Substitutions in a nanobody designed against a bacterial DUF3846 domain-containing protein

Target, a bacterial DUF3846 domain-containing protein: MARLYEPSGRDSECTPHNGKKFTLAELQALVGGYIEMVRIPGDAGKRVFFVDEEGRLKKLPPNVRASHIAGQLLVGNAVLCSPKEVD

Starting nanobody, numbered sequentially along the chain: QVQLQESGGGLVQPGGSLRLSCAASGRISSDASYSWFRQAPGKEREFVAVAFFNIGNTFYADSVQGRFTVSRDDAKNTVYLQMNSLKPEDTAVYYCAIRQQTRYVVEPYYWGQGTQVTVSA

The predicted pose of the binder on its target:
Amino acid sequence: MARLYEPSGRDSECTPHNGKKFTLAELQALVGGYIEMVRIPGDAGKRVFFVDEEGRLKKLPPNVRASHIAGQLLVGNAVLCSPKEVD
Amino acid sequence: QVQLQESGGGLVQPGGSLRLSCAASGRISSDASYSWFRQAPGKEREFVAVAFFNIGNTFYADSVQGRFTVSRDDAKNTVYLQMNSLKPEDTAVYYCAIRQQTRYVVEPYYWGQGTQVTVSA
């Protein structure tokens, strides 16, 4: 089950429109820009984050919760999902 | 190949307005982003704005928020930067740039030539 983590600390469930896989455009809309995939150390590729590829350029705020899960600084909206949930 | 041509720069008094244009020629994906950057003498190139017209999202740097607006004329393949309430610190060469993404690969920026904006009494 995919989740959107916001810099405010809010998180919410998100699902692809077709019920199976997110399109590139859907992920871009959730993060507000081009997406970058971030792997989670020690997760064996079971889950990944998608974040705004230009988040540092835009000076987006830190995402404390997502950063903790990912083990590295993430900024802006962060979508946690399985690679099986993306095209 | 894609070519970008900025225009609309010039000399304007503080508090004035200018509209910059970025005309694109060649094939551009409908999901490409259009960005504006600026560079003042002796400074690093600075992000101004980016628009994702396909998803309806536009982001502005804090220094221009509320004063600058990005728009597009679909018929002319042209993107605009409307600059209102101009200040001397907005003086710079303004560049438009295009990016696109194919799956997880974000392509490098393709840059225009730049147009000079000078805000001076």
């Amino acid at each position: 089950m995919a989740r959107l983590y916001e810099p405010s600390g809010r998180d919410s469930e998100c699902t692809p429109h077709n019920g199976k896989k997110f399109t590139l455009a859907e992920l871009q809309a959730l993060v507000g820009g081009y997406i970058e995939m971030v792997r989670i150390p020690g997760d064996a590729g079971k889950r990944v984050f998608f974040v705004d590829e230009e988040g540092r350029l835009k000076k987006l705020p830190p995402n404390v919760r997502a950063s903790h899960i990912a083990g590295q600084l993430l900024v802006g909206n962060a979508v946690l999902c399985s690679p099986k949930e993306v095209d | 190949q894609v070519q970008l041509q900025e225009s609309g720069g010039g000399l304007v008094q503080p508090g004035g307005s200018l509209r910059l244009s970025c005309a694109a020629s060649g094939r551009i994906s409908s999901d490409a982003s259009y960005s504006w950057f600026r560079q003042a003498p002796g400074k690093e190139r600075e992000f101004v704005a980016v628009a994702f017209f396909n998803i309806g999202n536009t982001f502005y740097a804090d220094s221009v928020q509320g004063r600058f607006t990005v728009s597009r004329d679909d018929a002319k393949n042209t993107v605009y930067l409307q600059m209102n309430s101009l200040k001397p610190e907005d003086t710079a060469v303004y560049y438009c740039a295009i990016r696109q993404q194919t799956r997880y690969v974000v392509e490098p920026y393709y840059w225009g030539q730049g147009t000079q904006v000078t805000v001076s009494a």

Nothing was measured in the laboratory, and all structures and effects on binding were model predictions.

(1) The first candidate combined D31I, I55Y and Q101N. Binder D31 had grazed target Y34, I55 had rested on target Q28 and A29, and Q101 had contacted target L24 and Y34 while hydrogen-bonding to Q28 and the I35 backbone. The candidate came out behind the starting design in the prediction. No reliable pose emerged to explain why.

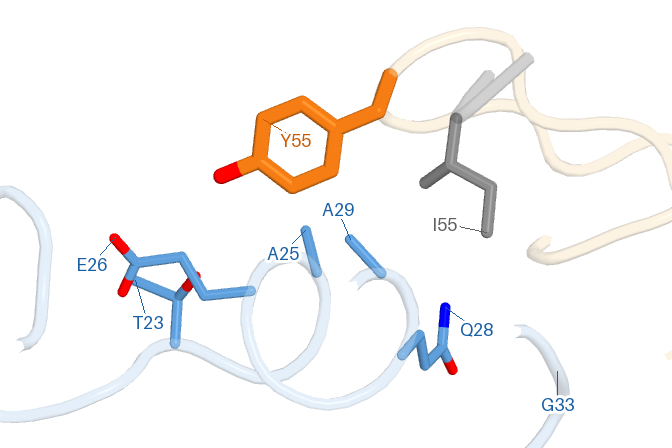
I55Y near target Q28 and A29, with the old side chain in gray, the new one in orange and target residues in blue. Each close-up shows one of several predicted models, with close polar atoms joined by dashes; some don't hold up in repeat predictions, and the text doesn't count them.

(2) Next came S33T, Y104W and Y109F. Binder S33 had packed against target Y34 and formed two hydrogen bonds with it, Y104 had covered target I35, M37 and F50, and Y109 had hydrogen-bonded to target E54. The set was predicted to destabilize the complex. The binder could not be placed with confidence, leaving the cause unresolved.

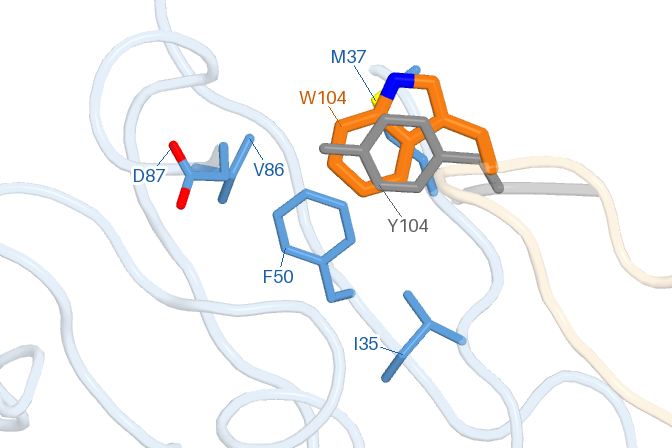
Y104W beside target I35, M37 and F50.

(3) A32M lengthened a CDR1 residue that had only brushed target Y34. It came out far ahead in the prediction and became the running best. The methionine still made little contact with Y34, but binder Y104 gained packing against target V86. The benefit may have been indirect, as the local contacts did not explain it.

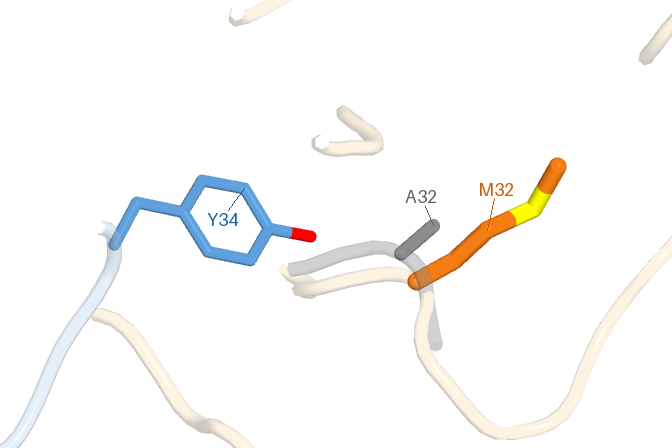
A32M beside target Y34.

(4) S33N, I55F and Y104R altered the binder's contacts with target Y34, with Q28, A29 and G32, and with the I35/M37/F50/V86 patch, respectively. This candidate fell far behind the running best in the prediction. It had no dependable pose, although placing a charge on a hydrophobic patch was one plausible liability.

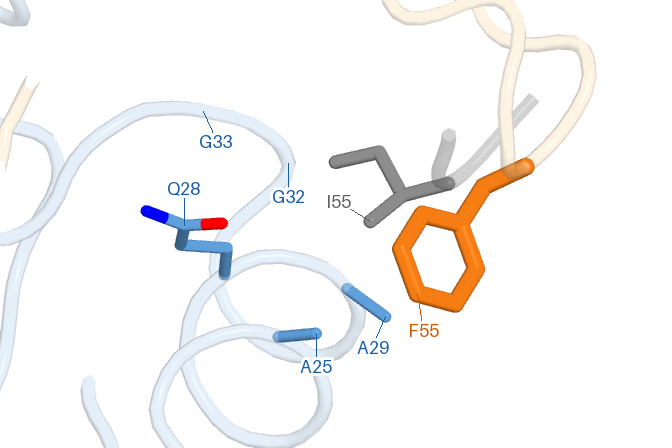
I55F laid onto the earlier design's pose, near target Q28, A29 and G32.

(5) N54H was paired with Y109R. Binder N54 in CDR2 had scarcely reached target Q28, and Y109 in CDR3 had hydrogen-bonded to target E54. Predicted to stabilize the complex greatly, both substitutions joined A32M in the running best. Histidine now hydrogen-bonded to Q28, and arginine formed a salt bridge with E54. Improved polar complementarity probably helped, though the two contributions were not separated.

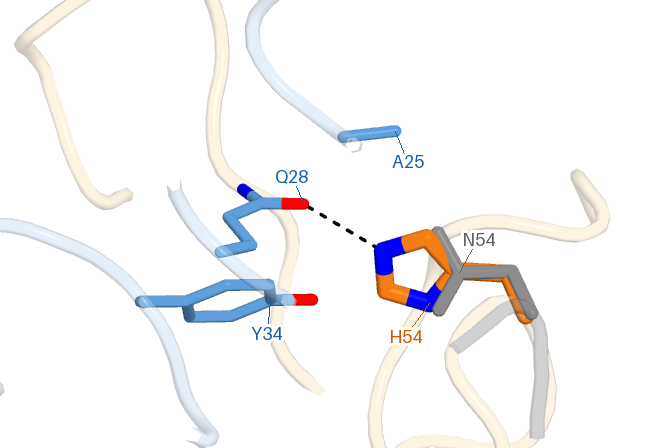
N54H with target A25, Q28 and Y34.

(6) S33R and Y104W enlarged the binder residues lying against target Y34 and the I35/M37/F50/V86 patch. The prediction put this candidate far behind. Its pose was uncertain, so crowding at either site remained only a possibility.

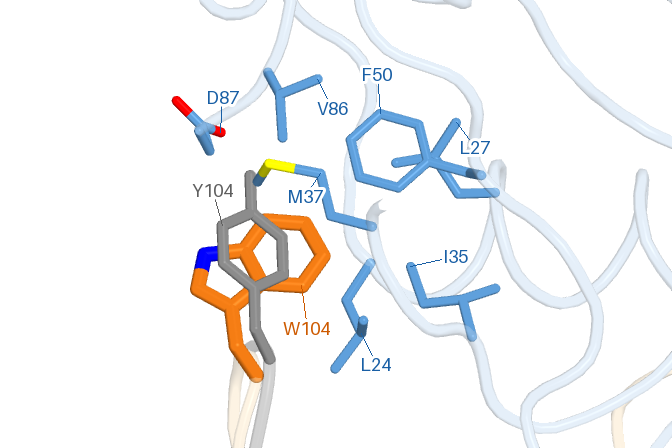
Y104W among target I35, M37, F50 and V86.

(7) V106R replaced a CDR3 valine that had packed against target Y34 and E53. A large destabilization was predicted. The arginine traded that packing for a salt bridge with target E54, while binder F52 and R99 gained packing on target K58 and Y34, respectively. Since binder R99 and R109 already paired with E54, another positive charge may have been a poor exchange for the valine's fit.

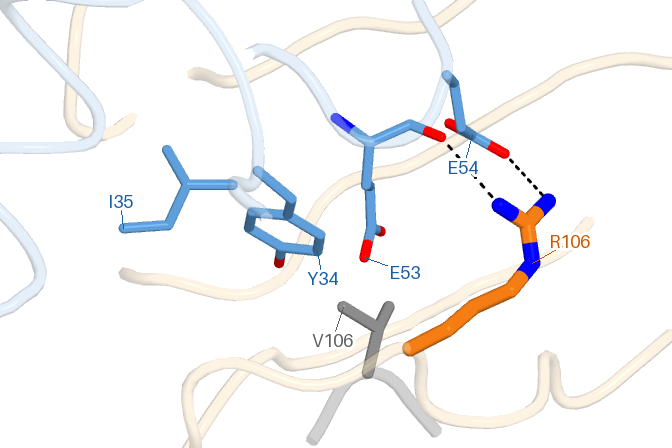
V106R with target Y34, E53 and E54.

(8) I55M and F59R changed two CDR2 residues, the first resting on target Q28, A29 and G32 and the second on target K58 and L60. The pair came out far behind in the prediction. Arginine kept the packing and added a hydrogen bond to the K58 backbone, whereas methionine only grazed A29, and binder H54 lost its bond to Q28. Loosening around the target's Q28 helix was the likely cost.

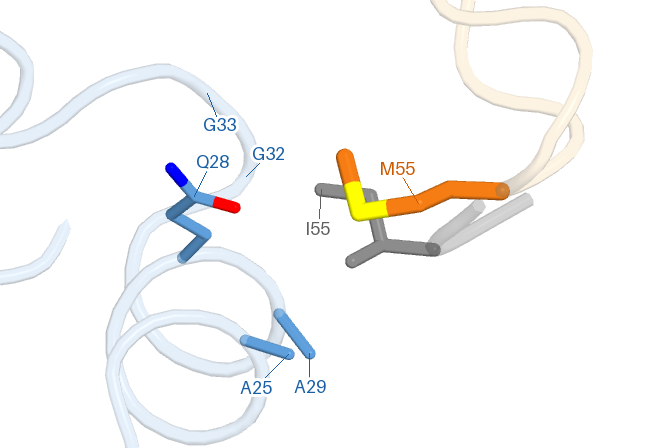
I55M near target Q28, A29 and G32.

(9) H54K replaced the binder histidine that had hydrogen-bonded to target Q28. This single substitution was predicted to destabilize the complex strongly. Lysine lost the bond and made only marginal contact with target A25, suggesting that the site rewarded a well-placed hydrogen-bonding group over a long, flexible cation.

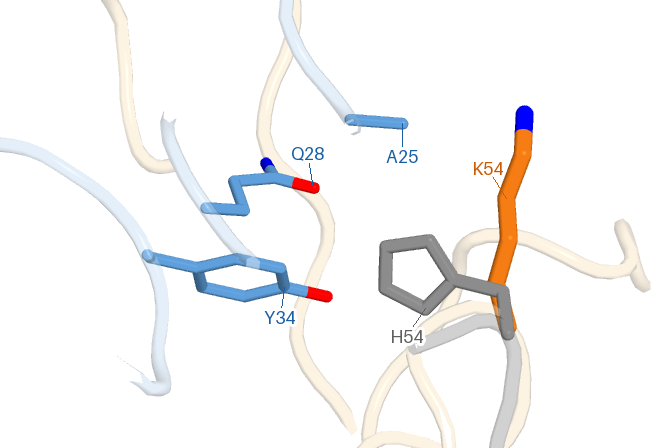
H54K with target A25, Q28 and Y34.

(10) F52V accompanied R99Y. Binder F52 had lain against target G33 and Y34, while R99 had made a backbone hydrogen bond to Y34 and salt bridges with target E53 and E54. In the prediction, the candidate finished far behind. No trustworthy pose was obtained, but valine offered less packing surface and tyrosine could not supply the salt bridges, so either could have contributed.

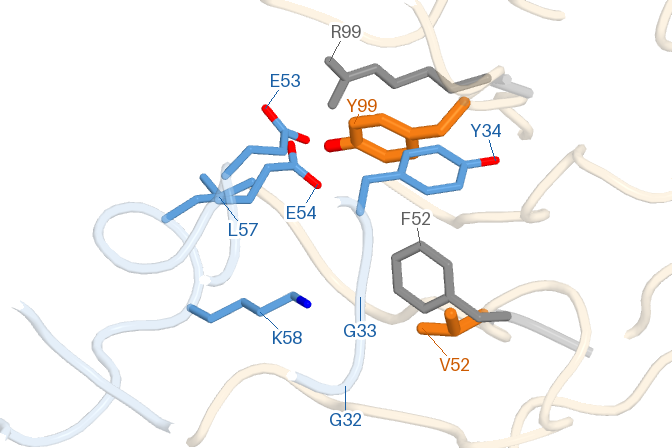
R99Y and F52V laid onto the earlier design's pose, with target G33, Y34, E53 and E54.

(11) F52I and I55S replaced the binder ring on target G33 and Y34 and the isoleucine on target Q28, A29 and G32. Together they were predicted to destabilize the complex severely. The model settled on no clear pose; reduced hydrophobic surface on CDR2 was a plausible cause.

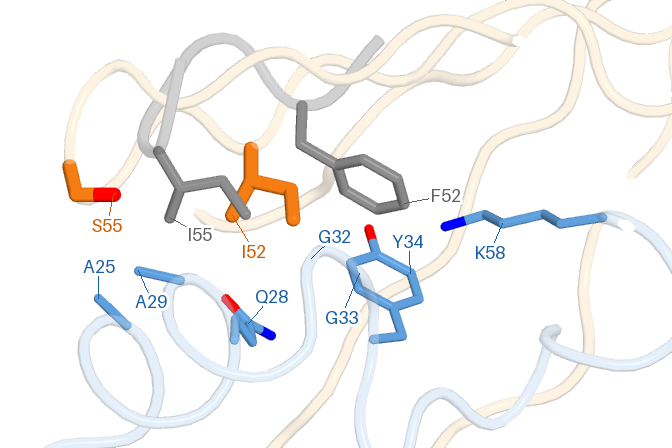
F52I and I55S with target Q28, A29, G33 and Y34.

(12) F52H and Q101Y changed two binder neighbors of target Y34, of which Q101 also hydrogen-bonded to target Q28 and the I35 backbone. The candidate came out far behind in the prediction. Its contacts could not be assigned reliably, though a bulky tyrosine seemed unlikely to reproduce the glutamine's bonding geometry.

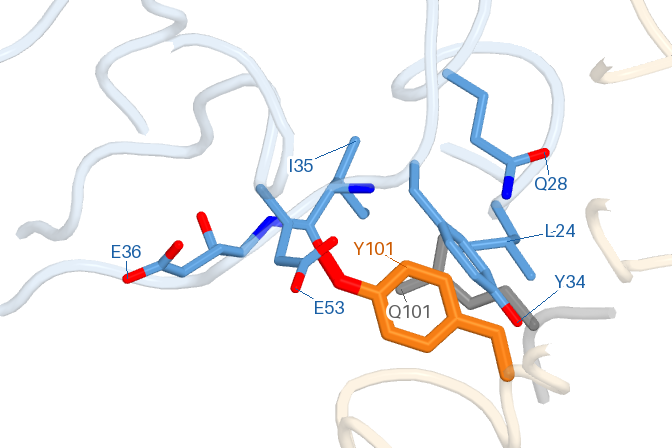
Q101Y among target L24, Q28, Y34 and I35.

(13) I55L and R109W altered the binder's packing on target Q28, A29 and G32 and its salt bridge with target E54. The predicted result was a large destabilization. Leucine reached target G33 instead of G32, tryptophan hardly met E54, and binder S33 lost a hydrogen bond to target Y34. The missing polar interactions probably contributed.

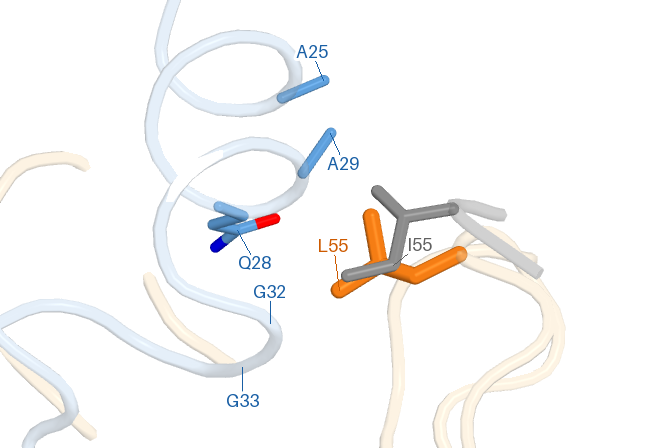
I55L near target Q28, A29, G32 and G33.

(14) I55L was then combined with F59Y and R109I, at binder sites that had contacted target Q28/A29/G32, K58/L60 and E54, respectively. The prediction placed the trio far behind. Leucine shifted as before, isoleucine found no stable partner, and binder S33 again lost a bond to target Y34. Tyrosine left L60 and hydrogen-bonded to the G32 backbone, and binder D62 gained a salt bridge with target K59, but these additions apparently failed to offset the losses.

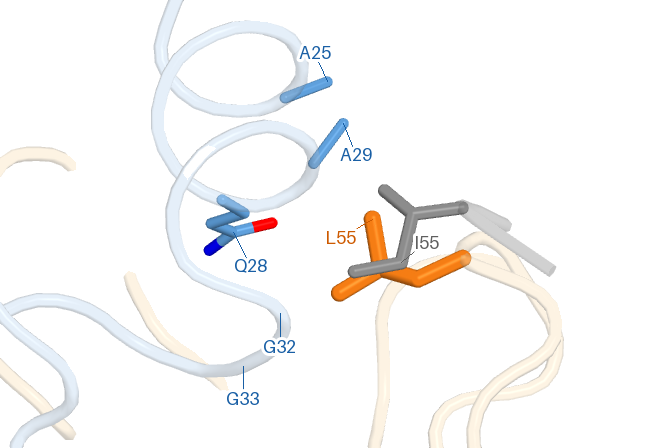
I55L with target A25, Q28, A29, G32 and G33.

(15) S33R was tested alone, replacing the CDR1 serine that had packed against and hydrogen-bonded to target Y34. It was predicted to destabilize the complex greatly. No reliable pose remained, possibly because arginine was too large for the site. This substitution could therefore have sufficed to set back candidate 6.

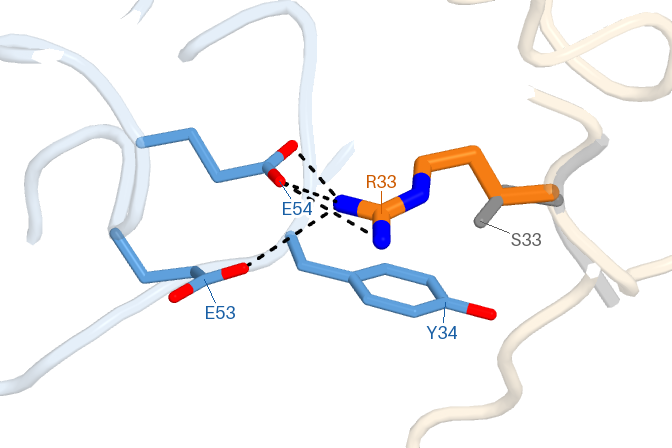
S33R with target Y34, E53 and E54.

(16) S33G and V50S changed the same serine on target Y34 and a binder valine that had brushed target K58. The candidate came out behind in the prediction. Glycine kept only the backbone hydrogen bond, and S50 remained peripheral. Binder F47, R99 and R103 gained contacts, but D31 lost its bond to Y34, and I55 and N57 lost interactions with target G32. The serine side chain may have helped to seat the surrounding loops.

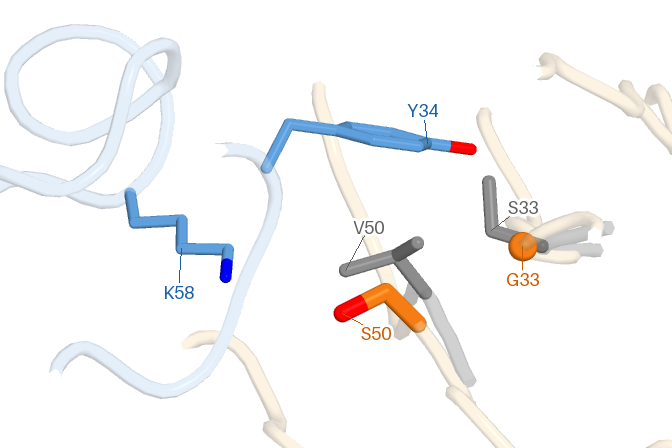
S33G and V50S with target Y34 and K58.

(17) I55V came with R103E. Binder I55 had rested on target Q28, A29 and G32, whereas R103 had lightly touched target L24 and D87. The pair was predicted to destabilize the complex. Valine no longer reached G32, and glutamate only grazed L24. Reduced packing or repulsion from the acidic D87 could have been responsible.

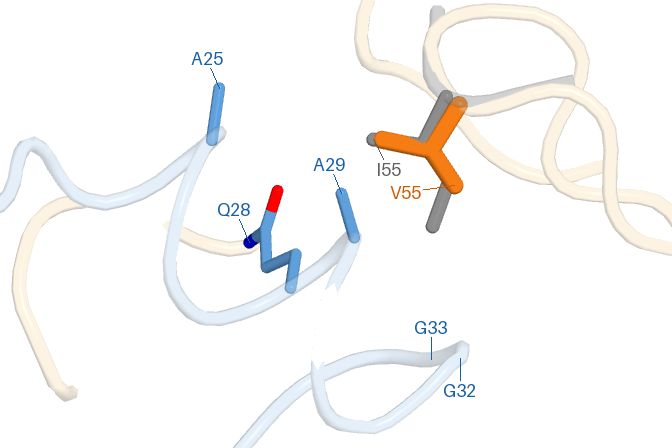
I55V near target Q28, A29 and G32.

(18) D31P replaced a CDR1 residue that had made a backbone hydrogen bond to target Y34. It fell far behind in the prediction. That bond disappeared, as did the packing of binder I55 on target G32, although binder R103 gained a bond to the target D87 backbone. Proline, which restricts the backbone and lacks an amide hydrogen, probably disturbed the loop's fit.

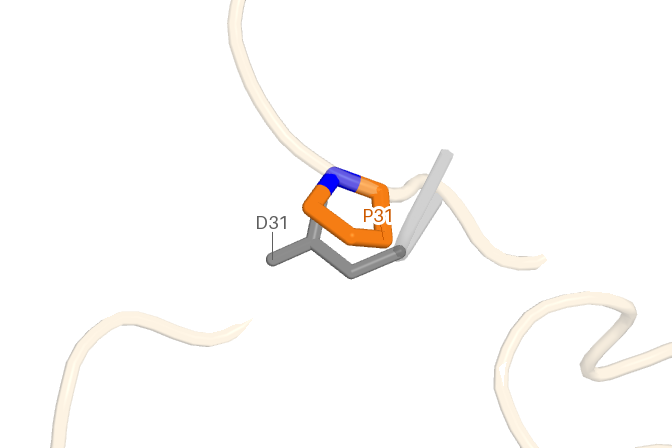
D31P, with no target residue close enough to be drawn.

(19) F52Y, F59H and Y104F exchanged the binder rings lying on target G33/Y34, K58/L60 and I35/M37/F50/V86, respectively. This candidate came out ahead in the prediction and became the running best. Y52 kept its contacts and added packing and a hydrogen bond with K58, while H59 gave up L60 but bonded to the K58 backbone. F104 covered the same hydrophobic patch without a hydroxyl. Adding hydrogen bonds while retaining rings probably helped, though no substitution was isolated.

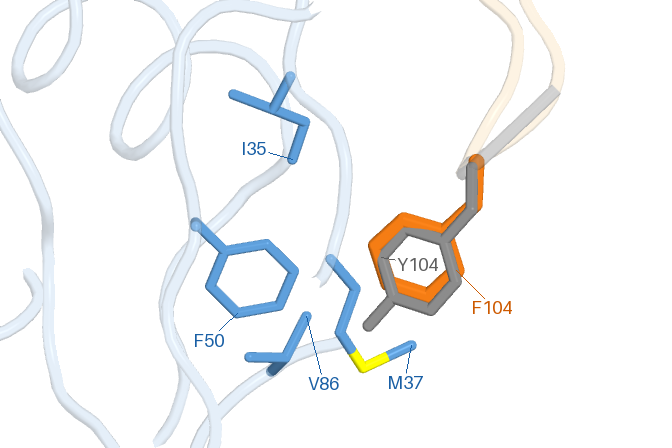
Y104F against target I35, M37, F50 and V86.

Candidate 19 was the best overall, carrying A32M, F52Y, N54H, F59H, Y104F and Y109R. It came out far ahead of the starting design in the prediction, with a confidently modelled interface.

Final nanobody: QVQLQESGGGLVQPGGSLRLSCAASGRISSDMSYSWFRQAPGKEREFVAVAYFHIGNTHYADSVQGRFTVSRDDAKNTVYLQMNSLKPEDTAVYYCAIRQQTRFVVEPRYWGQGTQVTVSA

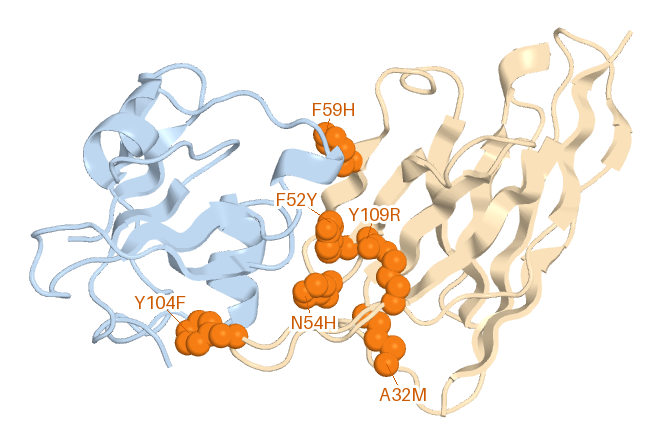
The final complex, with the target in pale blue, the binder in pale orange and side chains differing from the start as orange spheres.

Overall, the predictions favored a binder that surrounded target Y34 with a backbone hydrogen bond from position 31, a small serine at 33, an aromatic ring at 52, glutamine at 101 and a compact valine at 106. They also favored binder arginines at 99 and 109 facing the target's acidic E53/E54 loop, histidine at 54 and isoleucine at 55 against the target's Q28 helix, and phenylalanine or tyrosine at 104 on the hydrophobic patch. Binder Y52 and H59 supplied hydrogen bonds to target K58, framework F37 and F47 covered target L57, and binder M32 was favored for unclear reasons.

The clearest substitutions to avoid, each predicted to be very costly alone, were D31P, S33R, H54K and V106R. Every candidate that replaced binder I55 or removed the charge at 99 or 109 also fell behind, although always with other substitutions present. New polar contacts tended to be favored when the existing packing and hydrogen bonds largely survived.